The starting design is a 113-residue nanobody modelled against a Castellaniella target, an antitoxin Xre/MbcA/ParS toxin-binding domain-containing protein.

Target sequence: MNEYMALESVDIIDVVRMGVPALAIDDLARGMGVPSARLITWMGWPVAAIERKIRARSALSKAAGGQVFLLIQLISQIQQMVNESGNPDGFDAAAWLGNWLTELNPALGCVSPGEYMDTAAGFSLLSDTLARMQSGAYV

Starting design: DVQLQASGGGSVQAGGSLRLSCVASQNFSYAAYEGWYRQVPGSQRERVALISTNNSLYAGSVEGRFTISRDNAKNSIYLQMNNLKPEDSAVYYCRADGYYSYWGQGTQVTVSS

Structure prediction before any mutation:
């Protein structure tokens, strides 16, 4: 049984300070079913610079590492929503999120939700949007 | 998905050493971080050591005595525990994190005075 990011806030802070491997971006993109370049663009990062860090197996900046954890927490929120109100068997929260981020969303003014991942406020908007979907949406 | 197998626990007298091993069923090379945690019955599981990229971080109570390391070729992480004390007695769990968190089944360490 896999458990999405159940780390305490102190653990997240320490991991970000240690340096989140840039390879985590490739791992996330693969799990979400989106190209790495797309994910990097959504996060507001220079694609070539991040791809270089991935090849070099180096760490992200503290700011970028923190942003990676905002994305992981969004995936965890979706998994928790399904665990509480649906049938979690066979559900893939990362893959579901990857598709949801790509499609135009009428609740966001027909903008792809991925466009909001370049700021913490944008992640908060996405989290709120997902929470409202739970009250009347299918998962 | 990823399965973690922890081993190397046992009984040892105070001052002794043990080396814990944790083998993953899949490559750790794109995990964000790995670590060791421990739990005494009736208490919360506590962090012992983390490793990410080329950096390590230790609980204050074990710093200088414990060393975490990684062998990517063997898909393994290790915890070298030296100068063991009775308060180090616990079940030790390994953990690996990408976008999922994976836990090993635990291995018992018992240190007698």
């Amino acid at each position: 049984m896999n458990e999405y990011m159940a780390l305490e806030s102190v653990d997240i802070i320490d991991v970000v300070r240690m340096g989140v491997p840039a390879l985590a971006i490739d791992d996330l993109a693969r799990g979400m079913g989106v190209p790495s370049a797309r994910l990097i663009t959504w996060m507001g990062w220079p694609v070539a610079a991040i791809e270089r860090k991935i090849r070099a197996r180096s760490a992200l900046s503290k700011a970028a590492g923190g942003q990676v954890f905002l994305l992981i927490q969004l995936i965890s929120q979706i998994q928790q929503m399904v665990n509480e109100s649906g049938n979690p068997d066979g559900f893939d929260a990362a893959a579901w999120l990857g598709n949801w981020l790509t499609e135009l969303n009428p609740a966001l003014g027909c903008v792809s939700p991925g466009e909001y991942m370049d700021t913490a406020a944008g992640f908060s908007l996405l989290s709120d949007t997902l929470a409202r979907m739970q009250s009347g949406a299918y998962v | 998905d990823v399965q973690l197998q922890a081993s190397g626990g046992g009984s040892v007298q105070a001052g002794g050493s043990l080396r814990l091993s944790c083998v993953a069923s899949q490559n750790f090379s794109y995990a964000a971080y790995e670590g060791w945690y421990r739990q005494v019955p009736g208490s919360q599981r506590e962090r012992v050591a983390l490793i990410s990229t080329n950096n390590s971080l230790y609980a204050g109570s074990v710093e200088g005595r414990f060393t975490i390391s990684r062998d990517n070729a063997k898909n393994s992480i290790y915890l070298q525990m030296n100068n063991l004390k009775p308060e180090d007695s616990a079940v030790y769990y390994c953990r690996a994190d990408g976008y999922y968190s994976y836990w090993g089944q635990g291995t018992q360490v018992t240190v007698s005075s």

Numbering is sequential along each chain. In the binder's CDR1, Tyr30 rests against target Asp27, while Tyr33 covers target Leu7, Val15 and Phe69. CDR2 gathers around target Met18, and framework Arg47 forms salt bridges with target Asp11 and Asp14. CDR3 follows the target's N-terminal segment and sets Tyr99 against target Leu28 and Ala94.

All structures and binding effects here are computed predictions, not measurements. Each trial mutates the running best binder, initially the starting design.

Q: Classify the predicted effect of Gly98 to Thr as affinity-enhancing, affinity-reducing or neutral.

A: Strongly affinity-enhancing in the prediction, so it becomes the running best. In CDR3, glycine only grazes target Ile72, and threonine lightly touches both Ile72 and Asp27. Neighbouring binder Tyr99 now packs against Ile72, suggesting that the less flexible threonine helps by positioning the loop.

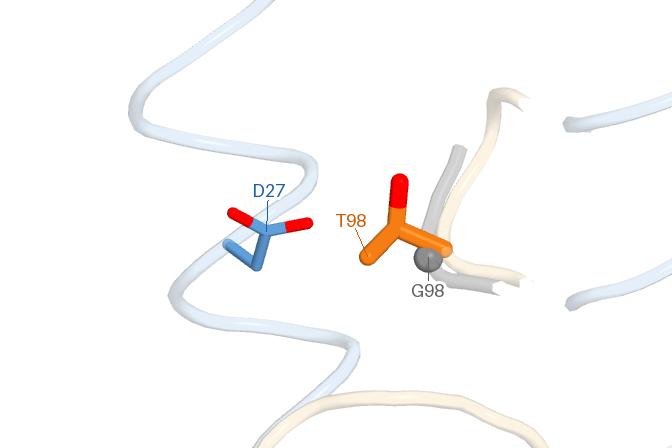
Gly98 to Thr beside target Asp27, with the old residue gray, the new side chain orange and target residues blue. Here and below, any dashes link polar atoms that lie close in one sampled model; only those that persist from model to model count as bonds in the text.

Q: Predict the direction in which Leu57 to Lys shifts affinity.

A: Neither direction; predicted affinity is about the same, and Leu57 stays. Lysine keeps this CDR2 position's contacts with target Asp14 and Met18 and adds a salt bridge to Asp14. The cost of drawing the charges out of water may cancel the benefit.

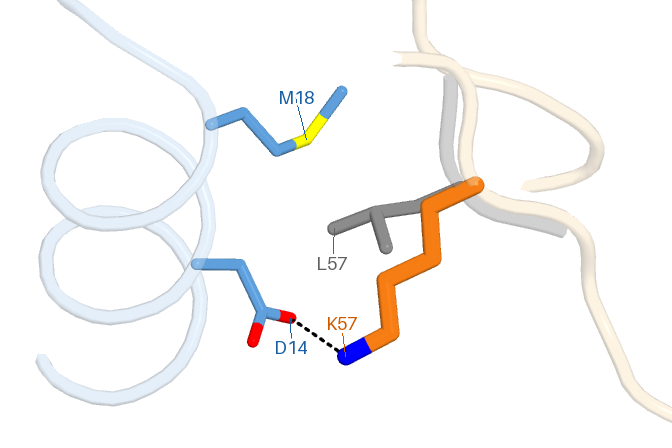
Leu57 to Lys, with target Asp14 and Met18.

Q: True or false: Tyr30 to Asn would boost predicted affinity.

A: False; predicted affinity goes down, and Tyr30 stays. Both side chains lie against target Leu23 and Asp27, but the small, polar amide probably covers this helical surface less well than a ring.

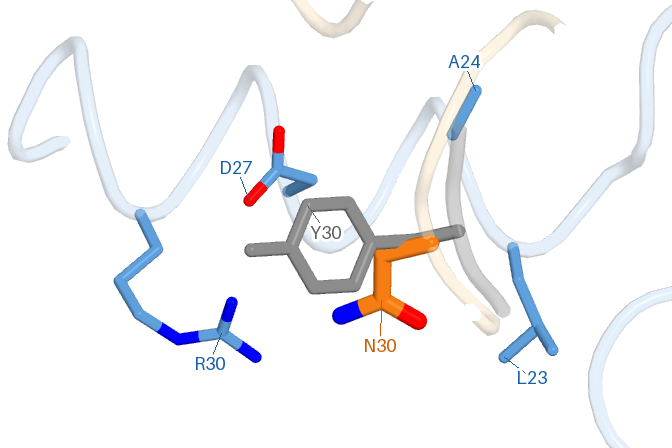
Tyr30 to Asn, with target Leu23, Ala24, Asp27 and Arg30.

Q: Classify the expected effect on affinity of Ser52 to Glu together with Ser101 to Phe.

A: Strongly affinity-reducing, as modelled, and both are discarded. Ser52 in CDR2 contacts target Met18 and hydrogen-bonds to the Gly19 backbone, while Ser101 in CDR3 brushes target Met1, Glu3 and Tyr4. The variant cannot be placed reliably on the target. Either larger side chain might crowd its site, but their effects cannot be separated.

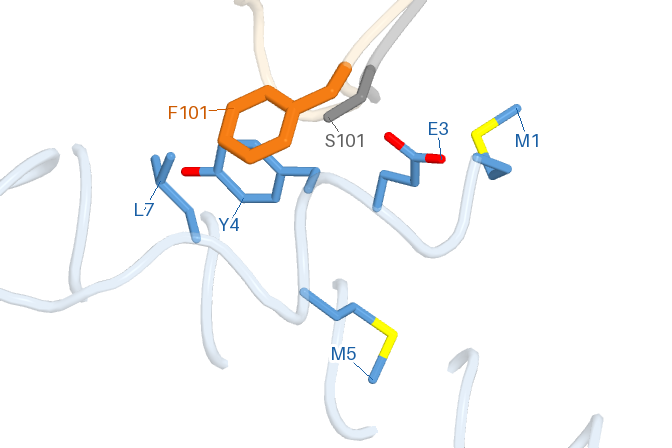
Ser101 to Phe, with the variant laid onto the earlier design's pose, near target Met1, Glu3 and Tyr4.

Q: Which way is Ser56 to Met predicted to shift affinity?

A: Neither way; computed affinity hardly moves, and Ser56 stays. Either residue at this CDR2 position only skims target Met18, so the added hydrophobic length apparently finds little to cover.

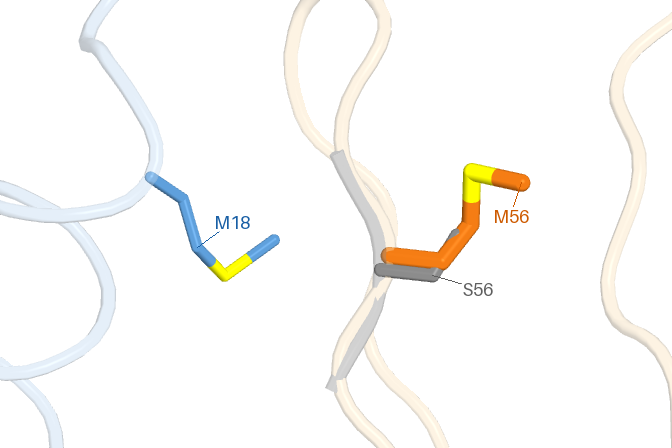
Ser56 to Met, with target Met18.

Q: True or false: Arg95 to His would raise modelled affinity.

A: False; modelled affinity falls, and Arg95 stays. This CDR3 arginine just reaches target Leu7, whereas histidine makes no consistent contact. Binder Asp1 and Tyr100 gain hydrogen bonds to target Asn2 and Gln79, respectively, but binder Tyr99 loses its packing against target Ile72. Arginine may therefore support the loop's shape.

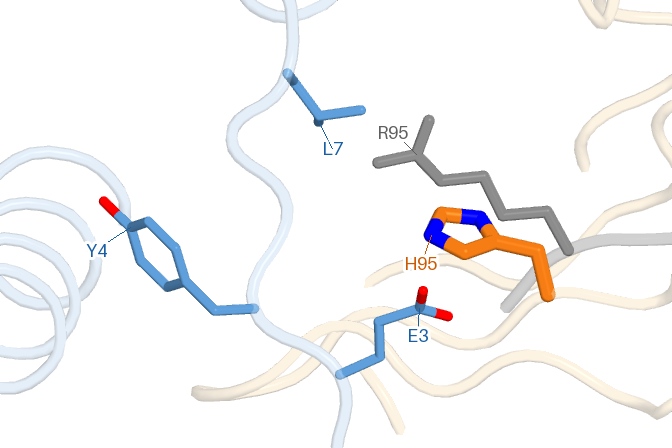
Arg95 to His, with target Glu3, Tyr4 and Leu7.

Q: Is Tyr33 to Asp predicted to be affinity-enhancing, affinity-reducing or neutral?

A: Affinity-reducing, by a large predicted margin, so it is discarded. The CDR1 tyrosine lies against target Leu7 and Val15, and with aspartate no reliable binding arrangement emerges. A short, charged side chain probably suits this nonpolar patch poorly.

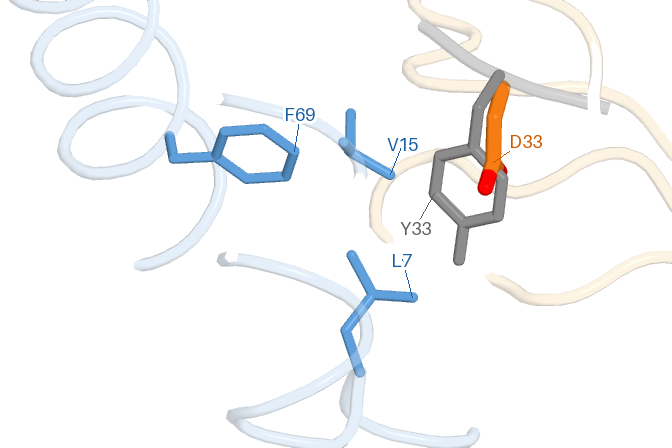
Tyr33 to Asp, with target Leu7, Val15 and Phe69.

Q: Predict the direction in which Tyr33 to Phe shifts affinity.

A: Upward; predicted affinity rises, and Phe33 joins the running best. The ring still meets target Val15, although its packing against Leu7 drops away in this model. With no contact gained, a plausible explanation is that the hydrophobic patch prefers a similar ring without the polar hydroxyl.

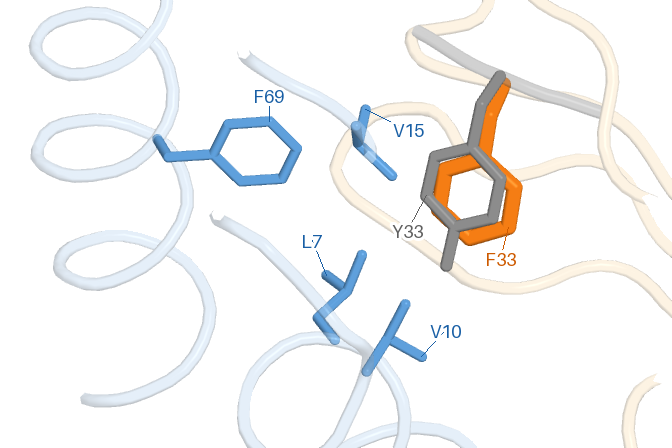
Tyr33 to Phe, with target Leu7, Val10, Val15 and Phe69.

Q: True or false: Ala32 to Val together with Thr53 to Ser would boost computed affinity.

A: True, computed affinity goes up, and both are carried forward. In CDR1, alanine only brushes target Val15, Gly19, Pro21 and Phe69, whereas valine settles against Val20 and Phe69. In CDR2, serine keeps threonine's hydrogen bond to the target Gly19 backbone and packs against Gly19 instead of Ala59. Binder Leu57 loses its packing with target Met18. Fuller hydrophobic contact may contribute, but neither mutation is tested alone.

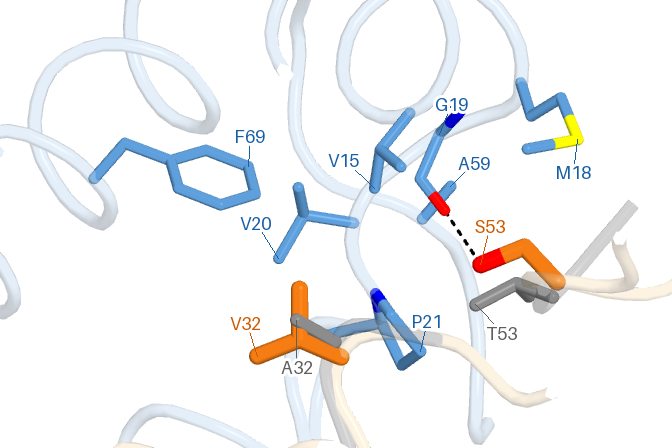
Ala32 to Val and Thr53 to Ser, with target Gly19, Val20, Ala59 and Phe69.

Q: Classify the predicted effect of Tyr30 to Asn on this updated running best.

A: Again affinity-reducing in the prediction, so Tyr30 stays. Asparagine retains contact with target Leu23 and Asp27 and adds a hydrogen bond to Asp27. Binder Thr98 and Tyr99 also reach that aspartate, and binder Val2 gains a backbone hydrogen bond with target Asn2. These additions apparently cannot make up for the ring.

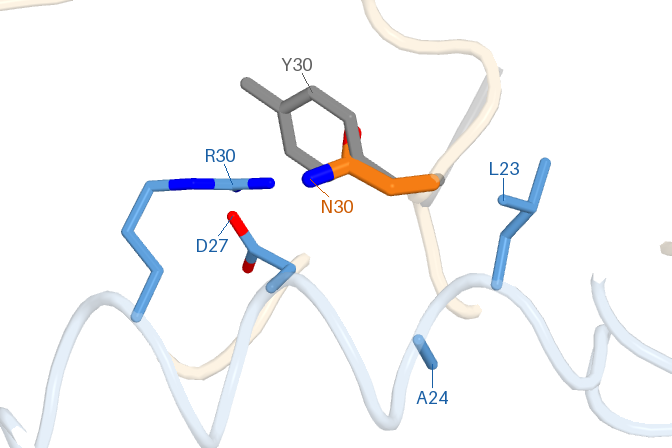
Tyr30 to Asn, beside target Leu23, Ala24, Asp27 and Arg30.

Q: Which way is Ser52 to Ala expected to move affinity?

A: Neither way; expected affinity is about level, and Ser52 stays. Alanine still contacts target Met18 but gives up the hydrogen bond to Gly19, which thus seems dispensable. Nearby, binder Leu57 regains packing with target Met18, while binder Ser53 loses its packing with target Gly19.

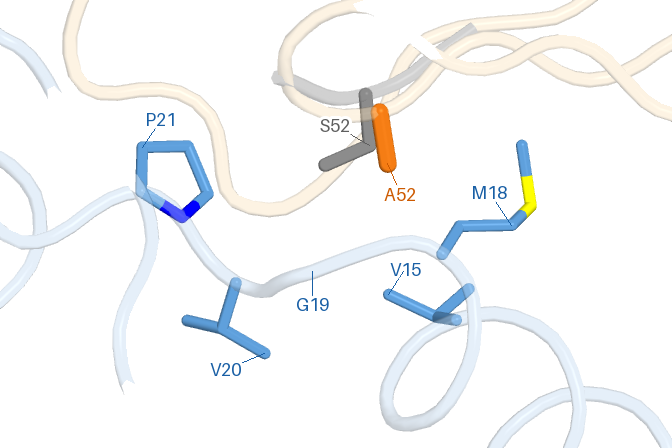
Ser52 to Ala, with target Met18, Gly19 and Val20.

Q: True or false: Phe33 to Trp would increase predicted affinity.

A: False; predicted affinity drops sharply, and Phe33 stays. Both rings contact target Leu7 and Val15 here. Binder Val2 and Trp103 gain contacts at the target's N-terminus, and binder Ser53 loses packing with target Gly19. These changes do not explain so large a drop, though tryptophan may be too bulky for the site.

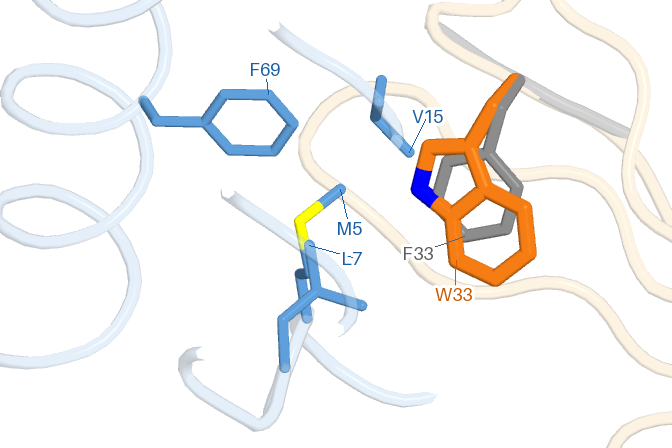
Phe33 to Trp, with target Met5, Leu7, Val15 and Phe69.

Q: Classify the modelled effect of Leu57 to Lys on the present running best.

A: Neutral, as modelled, so Leu57 stays. Both residues lie against target Asp14, and lysine again adds a salt bridge with no evident benefit.

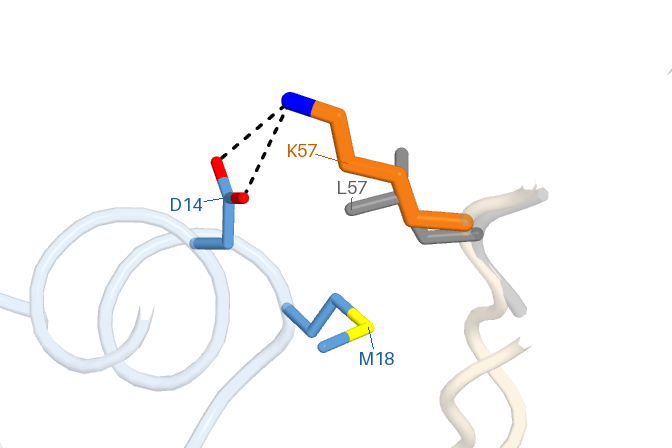
Leu57 to Lys, beside target Asp14 and Met18.

Q: Predict the direction in which Tyr30 to His shifts affinity.

A: Neither direction; predicted affinity is roughly unchanged, and Tyr30 stays. Histidine keeps the contacts with target Leu23 and Asp27. Since asparagine also keeps them yet fares worse, a flat aromatic face is probably what matters.

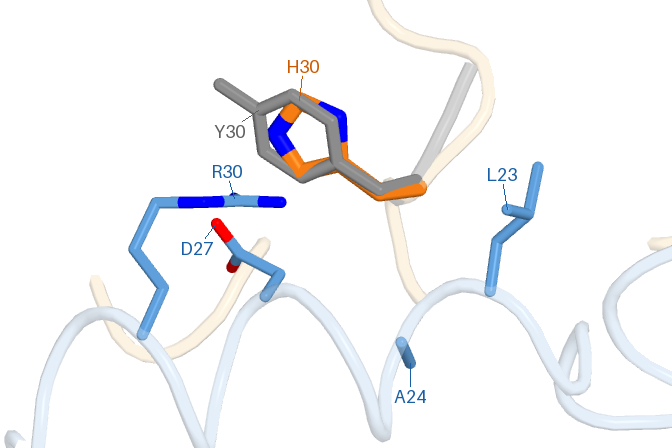
Tyr30 to His, with target Leu23, Ala24, Asp27 and Arg30.

Q: True or false: Ala31 to Trp would boost modelled affinity.

A: False; modelled affinity declines, and Ala31 stays. Either residue at this CDR1 position makes only glancing contact with target Pro21, and binder Val2 gains a backbone hydrogen bond with target Asn2. The contacts leave the decline unexplained.

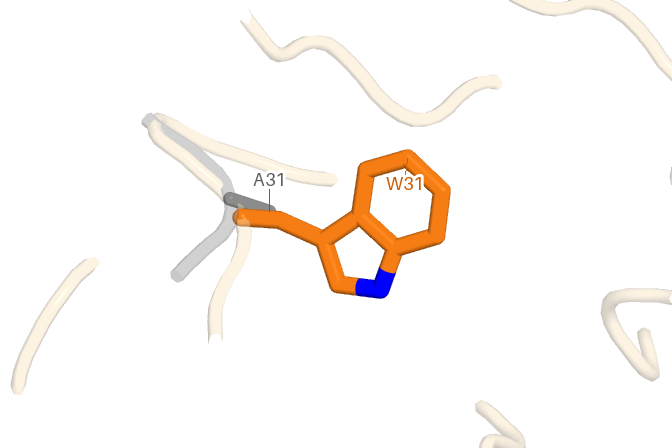
Ala31 to Trp, with no target residue close enough to be drawn.

Q: Classify the computed effect of Ser56 to Thr together with Ser101 to Asp.

A: Affinity-reducing, as computed, and neither is kept. Binder position 56 still only grazes target Met18. Binder Asp101 preserves the backbone-to-backbone hydrogen bond with target Glu3 and adds contact with Met5. Binder Leu57 gains packing with target Met18, while binder Ser53 loses it with target Gly19. Repulsion from target Glu3 is possible, but neither mutation is isolated.

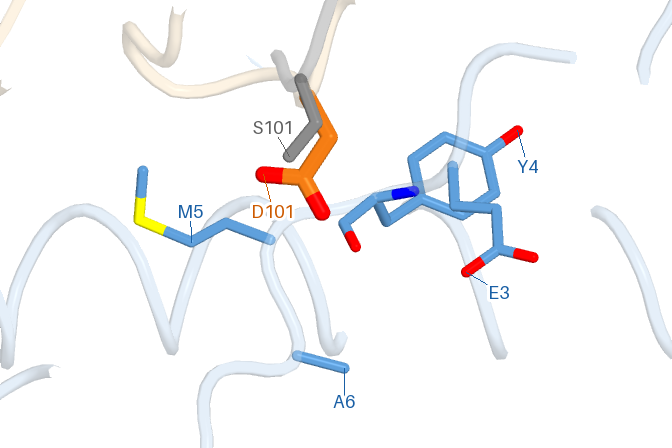
Ser101 to Asp, with target Glu3, Tyr4, Met5 and Ala6.

Q: Which way is Tyr99 to Thr predicted to shift affinity?

A: Downward; predicted affinity falls steeply, and Tyr99 stays. This CDR3 tyrosine nestles among target Leu28, Ile72, Ile75 and Ala94, and its backbone hydrogen-bonds to that of target Met5. Threonine loses that bond and packs only against target Tyr4 and Leu28, while binder Ser53 loses packing with target Gly19. Threonine is probably too short to fill the hydrophobic pocket.

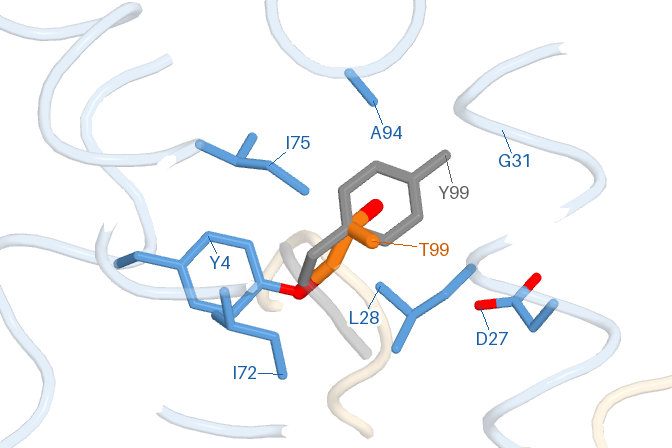
Tyr99 to Thr, with target Tyr4, Leu28, Ile72, Ile75 and Ala94.

The best design overall carries Ala32 to Val, Tyr33 to Phe, Thr53 to Ser and Gly98 to Thr. It is predicted to bind far better than the starting design, with a confidently modelled interface.

Final design: DVQLQASGGGSVQAGGSLRLSCVASQNFSYAVFEGWYRQVPGSQRERVALISSNNSLYAGSVEGRFTISRDNAKNSIYLQMNNLKPEDSAVYYCRADTYYSYWGQGTQVTVSS

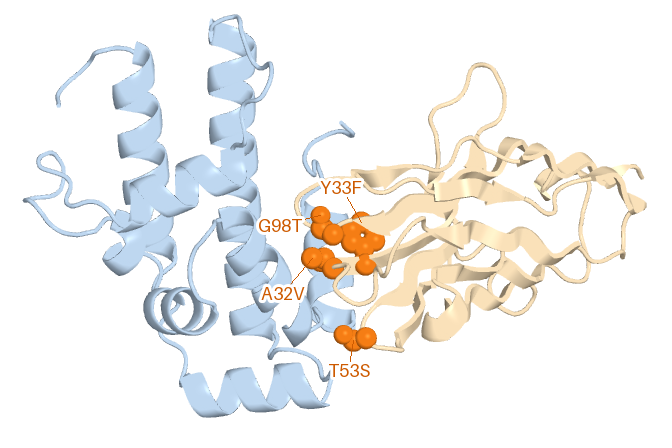
The whole final complex, with the target pale blue, the binder pale orange and the side chains that differ from the start as orange spheres.

Against this target, the predictions favor well-fitted cover of its hydrophobic patches. That means a large ring like binder Tyr99 among target Leu28, Ile72, Ile75 and Ala94, phenylalanine at binder position 33 over target Leu7 and Val15, and tyrosine or histidine at binder position 30 against target Leu23 and Asp27. Binder Val32 and Ser53 are favored as a pair, and binder Thr98 and Arg95 seem to help by supporting CDR3.

Around these, binder Arg47 pairs with target Asp11 and Asp14, CDR2 surrounds target Met18, and the CDR3 backbone bonds to target Glu3 and Met5. An added salt bridge at binder position 57 or a longer side chain at 56 brings no predicted gain.

The predictions favor avoiding aspartate or tryptophan at binder position 33, small polar replacements at 30 and 99, tryptophan at 31 and histidine at 95. They also disfavor binder Glu52 with Phe101 and Thr56 with Asp101, each judged only as a pair.